Scientist: The target is a cupin type-2 domain-containing protein, with this sequence: MTKSSPYFIRPETVSGFGFDWGQLTLTVGPEVNGAERFSGGIVDVAPGGGHARHNHPGAEEIILVMSGTGEQMVEDEDGNPVTQQVGAGCTIYVPESRFHSTLNTGDTPMQLFVVYSPAGPEQALRELPDFRLLPPGA

The starting binder is a nanobody, numbered sequentially along its chain: QVQLVESGGGLVQPGGSLRLSCAASRSLSDFFRVGWYRQAPGKERESVASHYQNGYIYYADSVKGRFTISRDNAKNTVYLQMNSLKPEDTAVYYCTTLDWWDGDYSWGQGTQVTVSS

In silico complex, binder last:
Amino acid sequence: MTKSSPYFIRPETVSGFGFDWGQLTLTVGPEVNGAERFSGGIVDVAPGGGHARHNHPGAEEIILVMSGTGEQMVEDEDGNPVTQQVGAGCTIYVPESRFHSTLNTGDTPMQLFVVYSPAGPEQALRELPDFRLLPPGA
Amino acid sequence: QVQLVESGGGLVQPGGSLRLSCAASRSLSDFFRVGWYRQAPGKERESVASHYQNGYIYYADSVKGRFTISRDNAKNTVYLQMNSLKPEDTAVYYCTTLDWWDGDYSWGQGTQVTVSS
């Protein structure tokens, strides 16, 4: 058995948050390694899947596209959608509480790394109707 | 708003088949996702099958190969063909829709499926 470490987290060692469209593997956060000012992890989005319009009250979000292609929307201050095609290397900034959505428009999995600041939005994901807890390594 | 009305539930023997229908009061093309959830007594609700607007289809591992979701846009109806039914499939089945712009789910009243000798 490997000792746990708060500094080096391997995705296969933590539980995942599963959804019909994919999963979030939370690698940093209060319940993972004790981080409190931000949380984050790897999001996998199935081809044609996506996370419909939502927000994270009180939190900002960074989204880095690690692989794949997608359509990312972030609402501006007036509530108007601002949409772009995004691919690997693209950084998306979601201002505090701002509504946004992510759609995998490719035919391969889309992988993202997300950061929430402060930590907390990941717990609201557990309340989604398609949420299920995945065992480590799933 | 959308109203969803499920039908087609009932009592069936193990190994049997049922086809559930869900009639929607609006065009199914208005929704990012249409699908079926189920809830057995004393258990958490679980997603069974989902049909996304762009053609992506999800099935829970427990039903893959046995259940097929489909839709008829002309009739605003989504279907769940359930084959090789097992006692574990006993549950209330709910039709759902997810609106891309609201991010809100809408739910039908549910239809009971009972698989028993």

Where does it sit?

Colleague: The site includes the target's glycine-rich stretch from A46 to R53, neighbouring L103, and D20, W21, P129, D130 and R132. All the structures and binding effects here are computed, and none is an experimental finding.

Scientist: Take F32L/D102N. In CDR1, F32 rests on target G49, G50 and L103, while D102 in CDR3 grazes target R53.

Colleague: Predicted affinity decreases. L32 only brushes target G50 and L103, N102 stays peripheral, and binder W100 loses its backbone hydrogen bond to target R53. Leucine may cover the flat glycine surface less well than a ring, though the substitutions aren't separated.

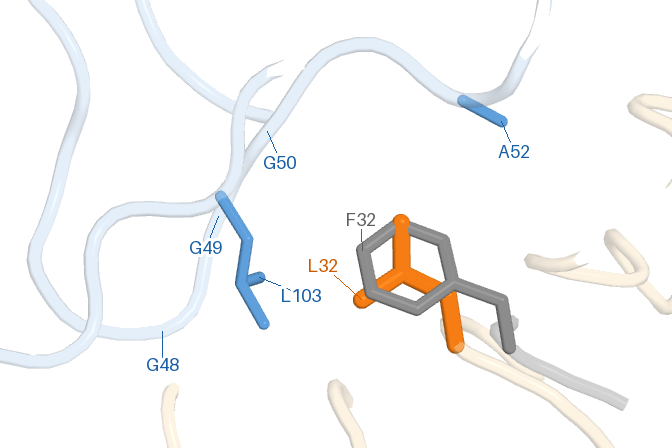
F32L beside target G49, G50 and L103, with the old side chain gray, the new one orange and target residues blue. The close-ups each come from a single predicted structure, whose polar contacts are dashed; the text goes by what most predictions agree on, which may be fewer bonds.

Scientist: What about Y52W? This CDR2 tyrosine lies against target D20.

Colleague: Predicted affinity is essentially unchanged. The larger ring also reaches target W21 and G49, but binder W101 leaves target P81. We keep the parent, our best design so far.

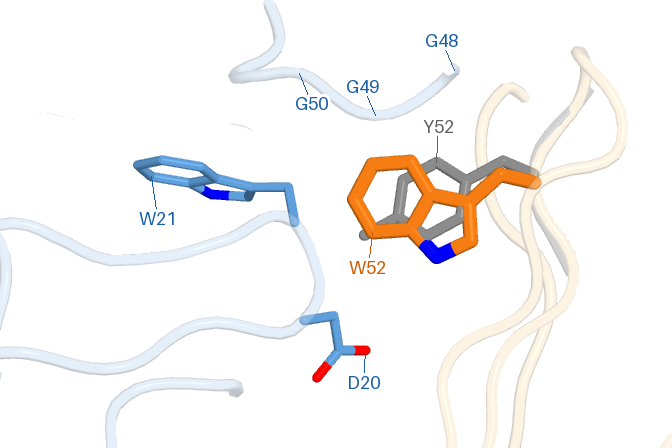
Y52W with target D20, W21 and G49.

Scientist: And F32Y/Y52F, adding a hydroxyl to the ring on the target's glycines and removing one from the ring on its D20?

Colleague: Predicted affinity holds level, so the parent stays. Y32 hydrogen-bonds to the target backbone at G48 and G50, and F52 touches target D20, W21 and G49. This pair of rings seems an adequate alternative.

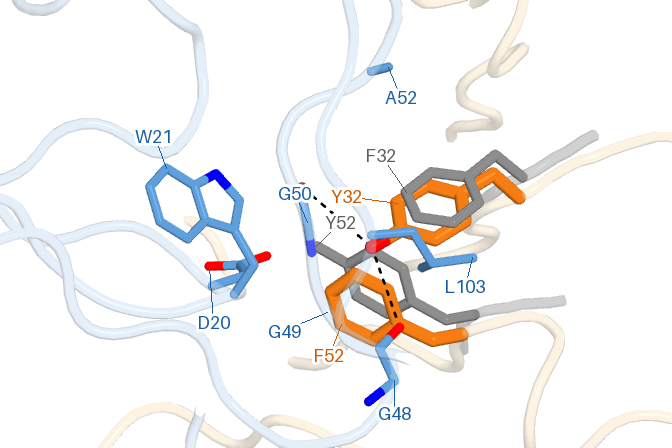
F32Y/Y52F with target D20, W21 and G48 to G50.

Scientist: How does N54G/D102T fare? N54 in CDR2 touches target G48 and hydrogen-bonds to its backbone, and D102 skims target R53.

Colleague: Predicted affinity increases, and this variant becomes the parent. G54 has no steady contact and T102 still only skims target R53, so the contacts explain neither the gain nor which substitution supplies it.

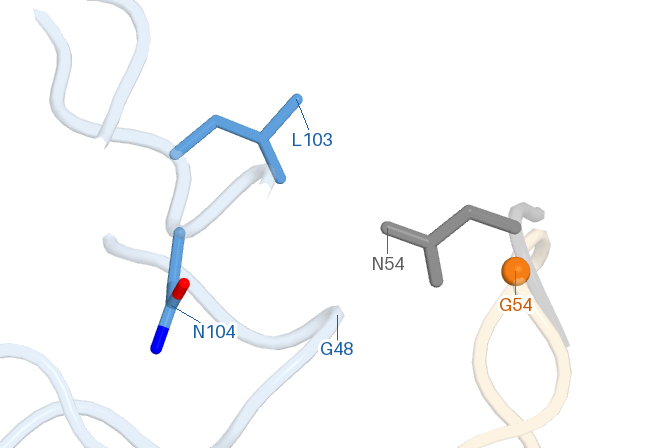
N54G near target G48 and L103.

Scientist: L98 in CDR3 sits against target A52. What does L98I do?

Colleague: It brings a large decrease in predicted affinity. I98 hardly reaches target A52, binder F32 shifts toward that residue, and binder W100 loses target G50 and H51. Branching next to the backbone may fit poorly here.

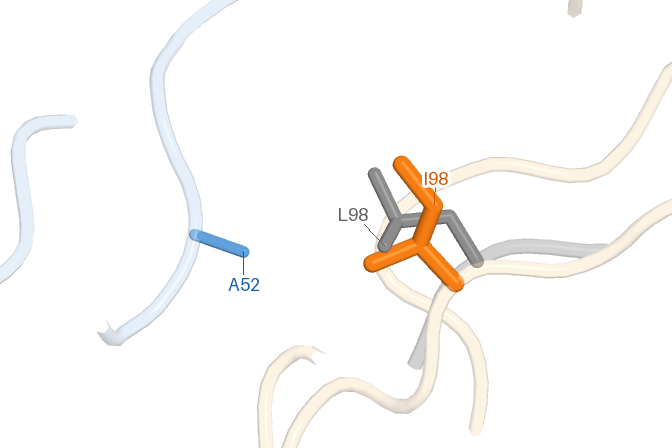
L98I beside target A52.

Scientist: Consider W100Q/T102D. W100 in CDR3 covers target G50 to A52 and S101 to L103, with a backbone hydrogen bond to target R53, which binder T102 grazes.

Colleague: Predicted affinity decreases. Both new residues merely brush target R53. The lost tryptophan contacts or the restored negative charge could be responsible; this pair can't tell us which.

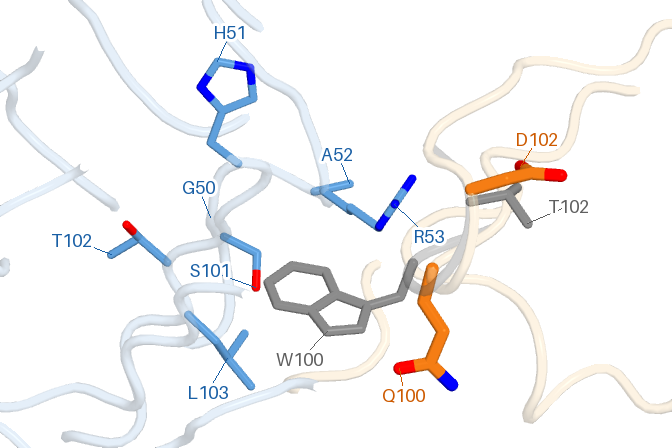
W100Q/T102D with target G50 to R53 and S101 to L103.

Scientist: What about Y58S/Y105F? Y58 in CDR2 lies on target D20 and R132, hydrogen-bonding to the latter, and Y105 in CDR3 rests on target P129.

Colleague: Predicted affinity decreases sharply, and the complex can't be modelled reliably. I suspect serine's short reach, since phenylalanine keeps the ring at 105, but neither substitution is isolated.

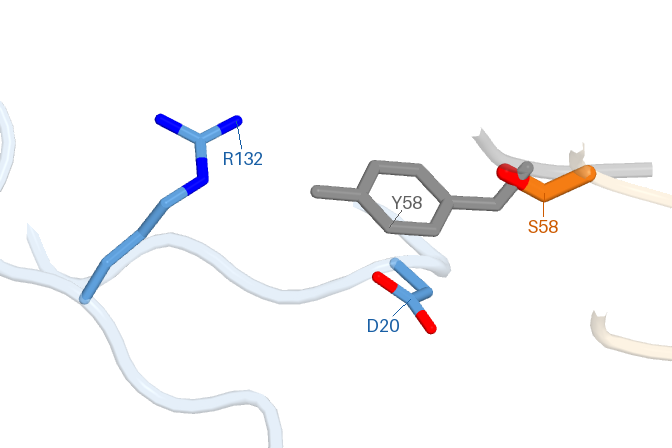
Y58S with target D20 and R132.

Scientist: And F32Y/Y58T, changing the rings on the target's glycines and on its D20 and R132?

Colleague: The decrease in predicted affinity is large. Y32 makes its backbone hydrogen bonds again, but T58 leaves target R132 and scarcely touches D20, and binder Y56 loses its bond to that aspartate's backbone. Y32 is tolerated alongside F52, which points toward the loss of Y58.

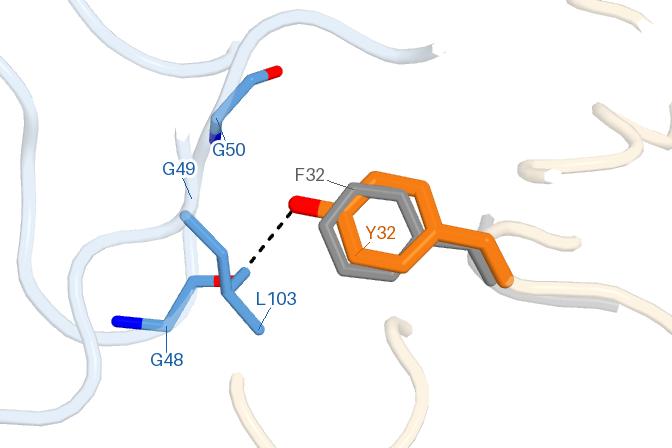
F32Y beside target G48 to G50 and L103.

Scientist: What happens with Y105R alone, replacing the ring on target P129?

Colleague: Predicted affinity decreases steeply. R105 still lies on that proline, while binder W100 loses target G50 and T102. A charged group may suit this nonpolar contact badly, though the contacts explain little of the drop.

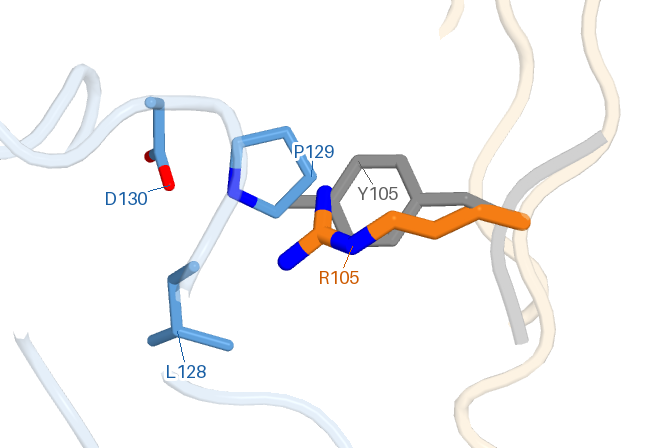
Y105R with target L128, P129 and D130.

Scientist: Take F32S/G103S. F32 covers target G49, G50 and L103, and G103 in CDR3 just reaches target A52 and R53.

Colleague: Here predicted affinity decreases greatly. S103 hydrogen-bonds to the backbone of target R53, but S32 only grazes target A52, and binder Y58 loses its bond to target R132. The new polar contact probably can't repay the missing ring, and replacing glycine may also strain the loop.

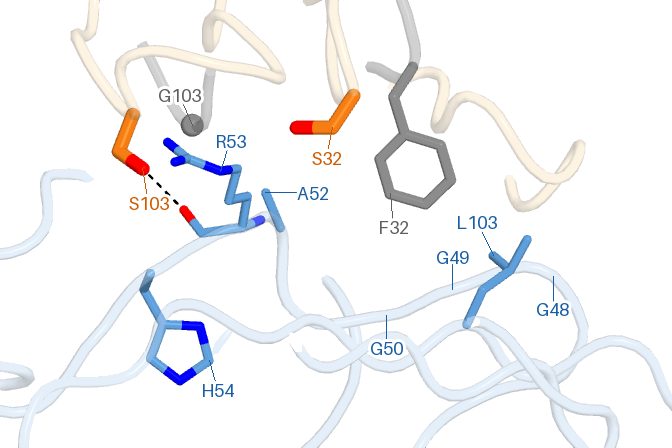
F32S/G103S with target G48 to G50, A52, R53 and L103.

Scientist: What about L98Q/W100Q? L98 touches target A52, and W100 spreads over the target from G50 to R53 and S101 to L103.

Colleague: Predicted affinity increases, giving a new parent. Q98 keeps target A52, Q100 has no lasting contact, and binder F32 moves onto target H51 and A52. The tryptophan is therefore dispensable in this setting. The contrast with W100Q/T102D suggests that Q98, T102 or both matter, for reasons the contacts leave unclear.

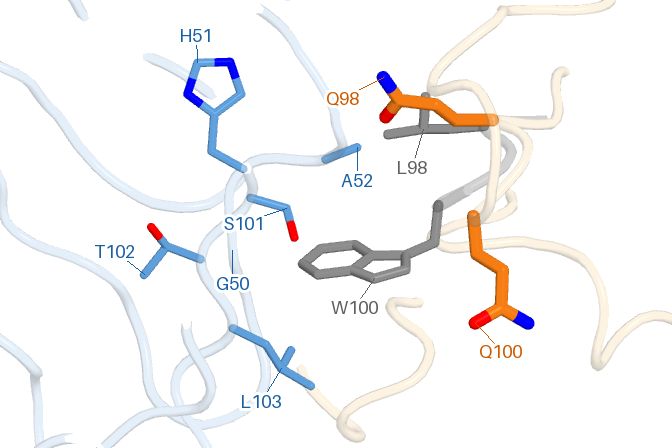
L98Q/W100Q with target G50 to A52 and S101 to L103.

Scientist: Y52 now touches target D20, W21 and G49 and hydrogen-bonds to the W21 backbone. How does Y52N do?

Colleague: Predicted affinity decreases. N52 retains only target G49, and binder R33 loses its salt bridge to target D20, although new hydrogen bonds form nearby. With tryptophan and phenylalanine both tolerated, aromatic bulk seems to be what counts.

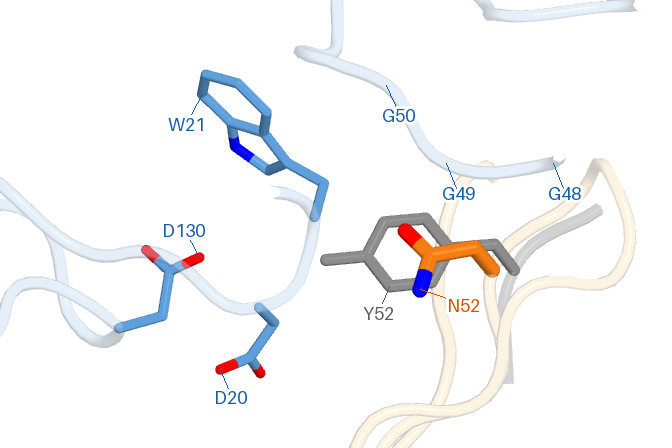
Y52N with target D20, W21 and G49.

Scientist: And F32L/Y56K? F32 spans target G50 to A52 and L103. Y56 in CDR2 lies on target W21, A46, G48 and G49 and hydrogen-bonds to the D20 backbone.

Colleague: The pair decreases predicted affinity. L32 gives up target G50 and H51. K56 gains a backbone bond to target G48 but loses W21 and D20. Either missing ring could account for it.

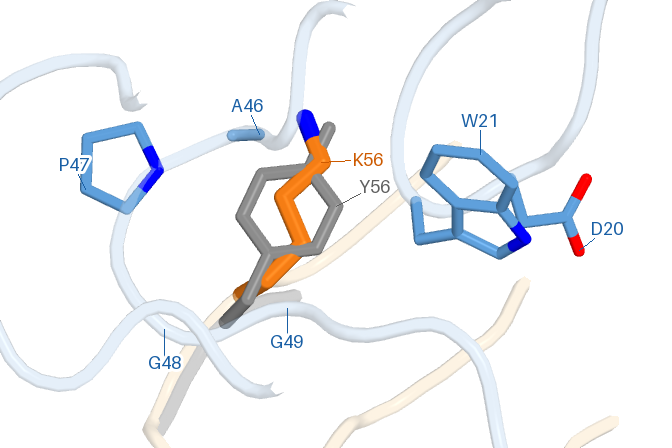
Y56K with target D20, W21 and A46 to G49.

Scientist: What about F32L/Q98V, where both old residues touch target A52 and F32 also covers G50, H51 and L103?

Colleague: Predicted affinity decreases. L32 again loses target G50 and H51, and V98 hardly meets A52. Valine branches early like isoleucine, so it may share that problem, but F32L confounds the comparison.

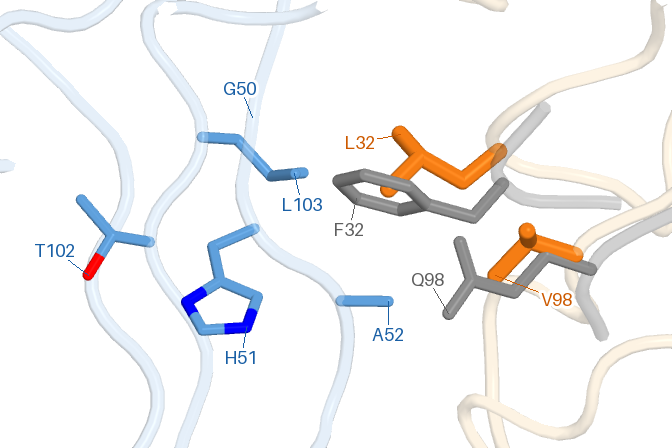
F32L/Q98V with target G50 to A52 and L103.

Scientist: Consider G54A/Y105M. G54 grazes target G48 and L103, and Y105 rests on target P129.

Colleague: Predicted affinity stays about the same, and so does the parent. A54 settles against target G48 and L103, while M105 only brushes P129. A gain and a loss may cancel, or both may be minor.

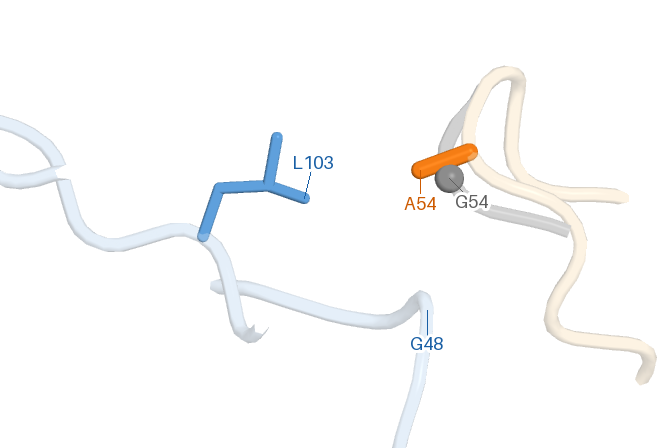
G54A beside target G48 and L103.

Scientist: And F32Y/Y52R, altering the ring on target G50 to A52 and the ring on target D20, W21 and G49?

Colleague: Predicted affinity decreases heavily, with no dependable binding arrangement. Arginine might pair with target D20, but it removes a ring and adds positive charge near binder R33. That makes it the likelier cause, though unproven.

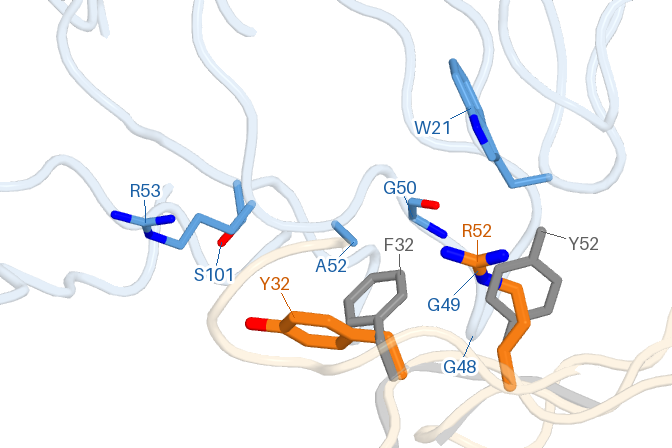
F32Y/Y52R laid onto the earlier design's pose, with target W21, G48 to G50 and A52.

Scientist: What does G54T do, where glycine only skims target G48 and L103?

Colleague: Predicted affinity increases, and this variant becomes the parent. T54 nestles against both residues and hydrogen-bonds to the backbone of target G48. It plausibly combines the packing seen with alanine and the hydrogen bond seen with asparagine.

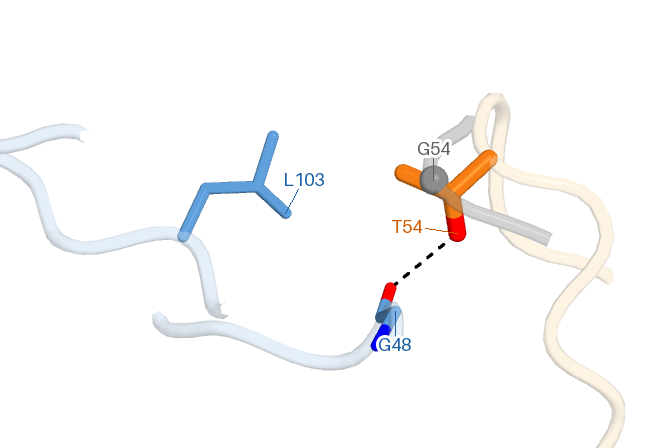
G54T beside target G48 and L103.

Scientist: What about R33N/S50D? R33 in CDR1 forms salt bridges with target D20 and D130, and S50 in CDR2 hydrogen-bonds to that same D20.

Colleague: There is a large decrease in predicted affinity, and no credible placement emerges. Removing a positive charge and adding a negative one beside the target's aspartates probably turns attraction into repulsion.

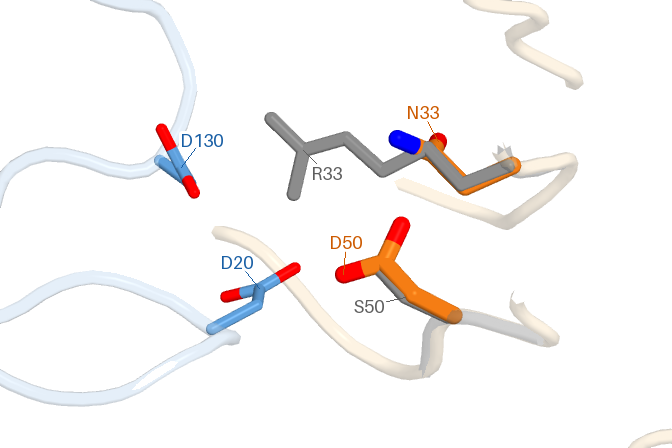
R33N/S50D laid onto the earlier design's pose, with target D20 and D130.

Scientist: Which design is best overall?

Colleague: The one carrying N54T/L98Q/W100Q/D102T. Its predicted affinity is far above the start's, and its interface is modelled with confidence.

Its sequence is: QVQLVESGGGLVQPGGSLRLSCAASRSLSDFFRVGWYRQAPGKERESVASHYQTGYIYYADSVKGRFTISRDNAKNTVYLQMNSLKPEDTAVYYCTTQDQWTGDYSWGQGTQVTVSS

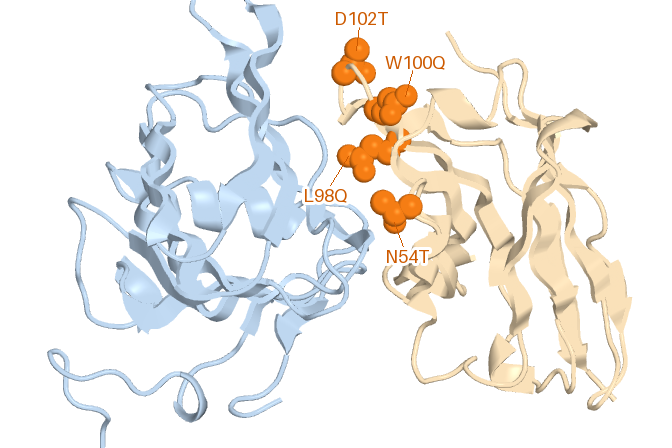
The final complex, with the target pale blue, the binder pale orange and side chains that differ from the start as orange spheres.

Scientist: So what does this target want from a binder?

Colleague: The predictions favor a positive and polar partner for its aspartates: binder R33 bridges target D20 and D130, while S50 and framework S47 hydrogen-bond to D20. They favor aromatic rings at binder positions 32, 52, 56 and 58, covering the target's glycine stretch, W21, D20 and R132, although only 52 is tested singly. Binder Y105 and framework Y37 and W107 cover target P129.

At binder 54, threonine suits target G48 and L103. Glutamine at 98, against target A52, is favored together with glutamine at 100 and threonine at 102. The predictions argue against early branching at 98, arginine at 105, small side chains replacing the rings at 32, 52 or 58, and trading positive charge for negative near target D20.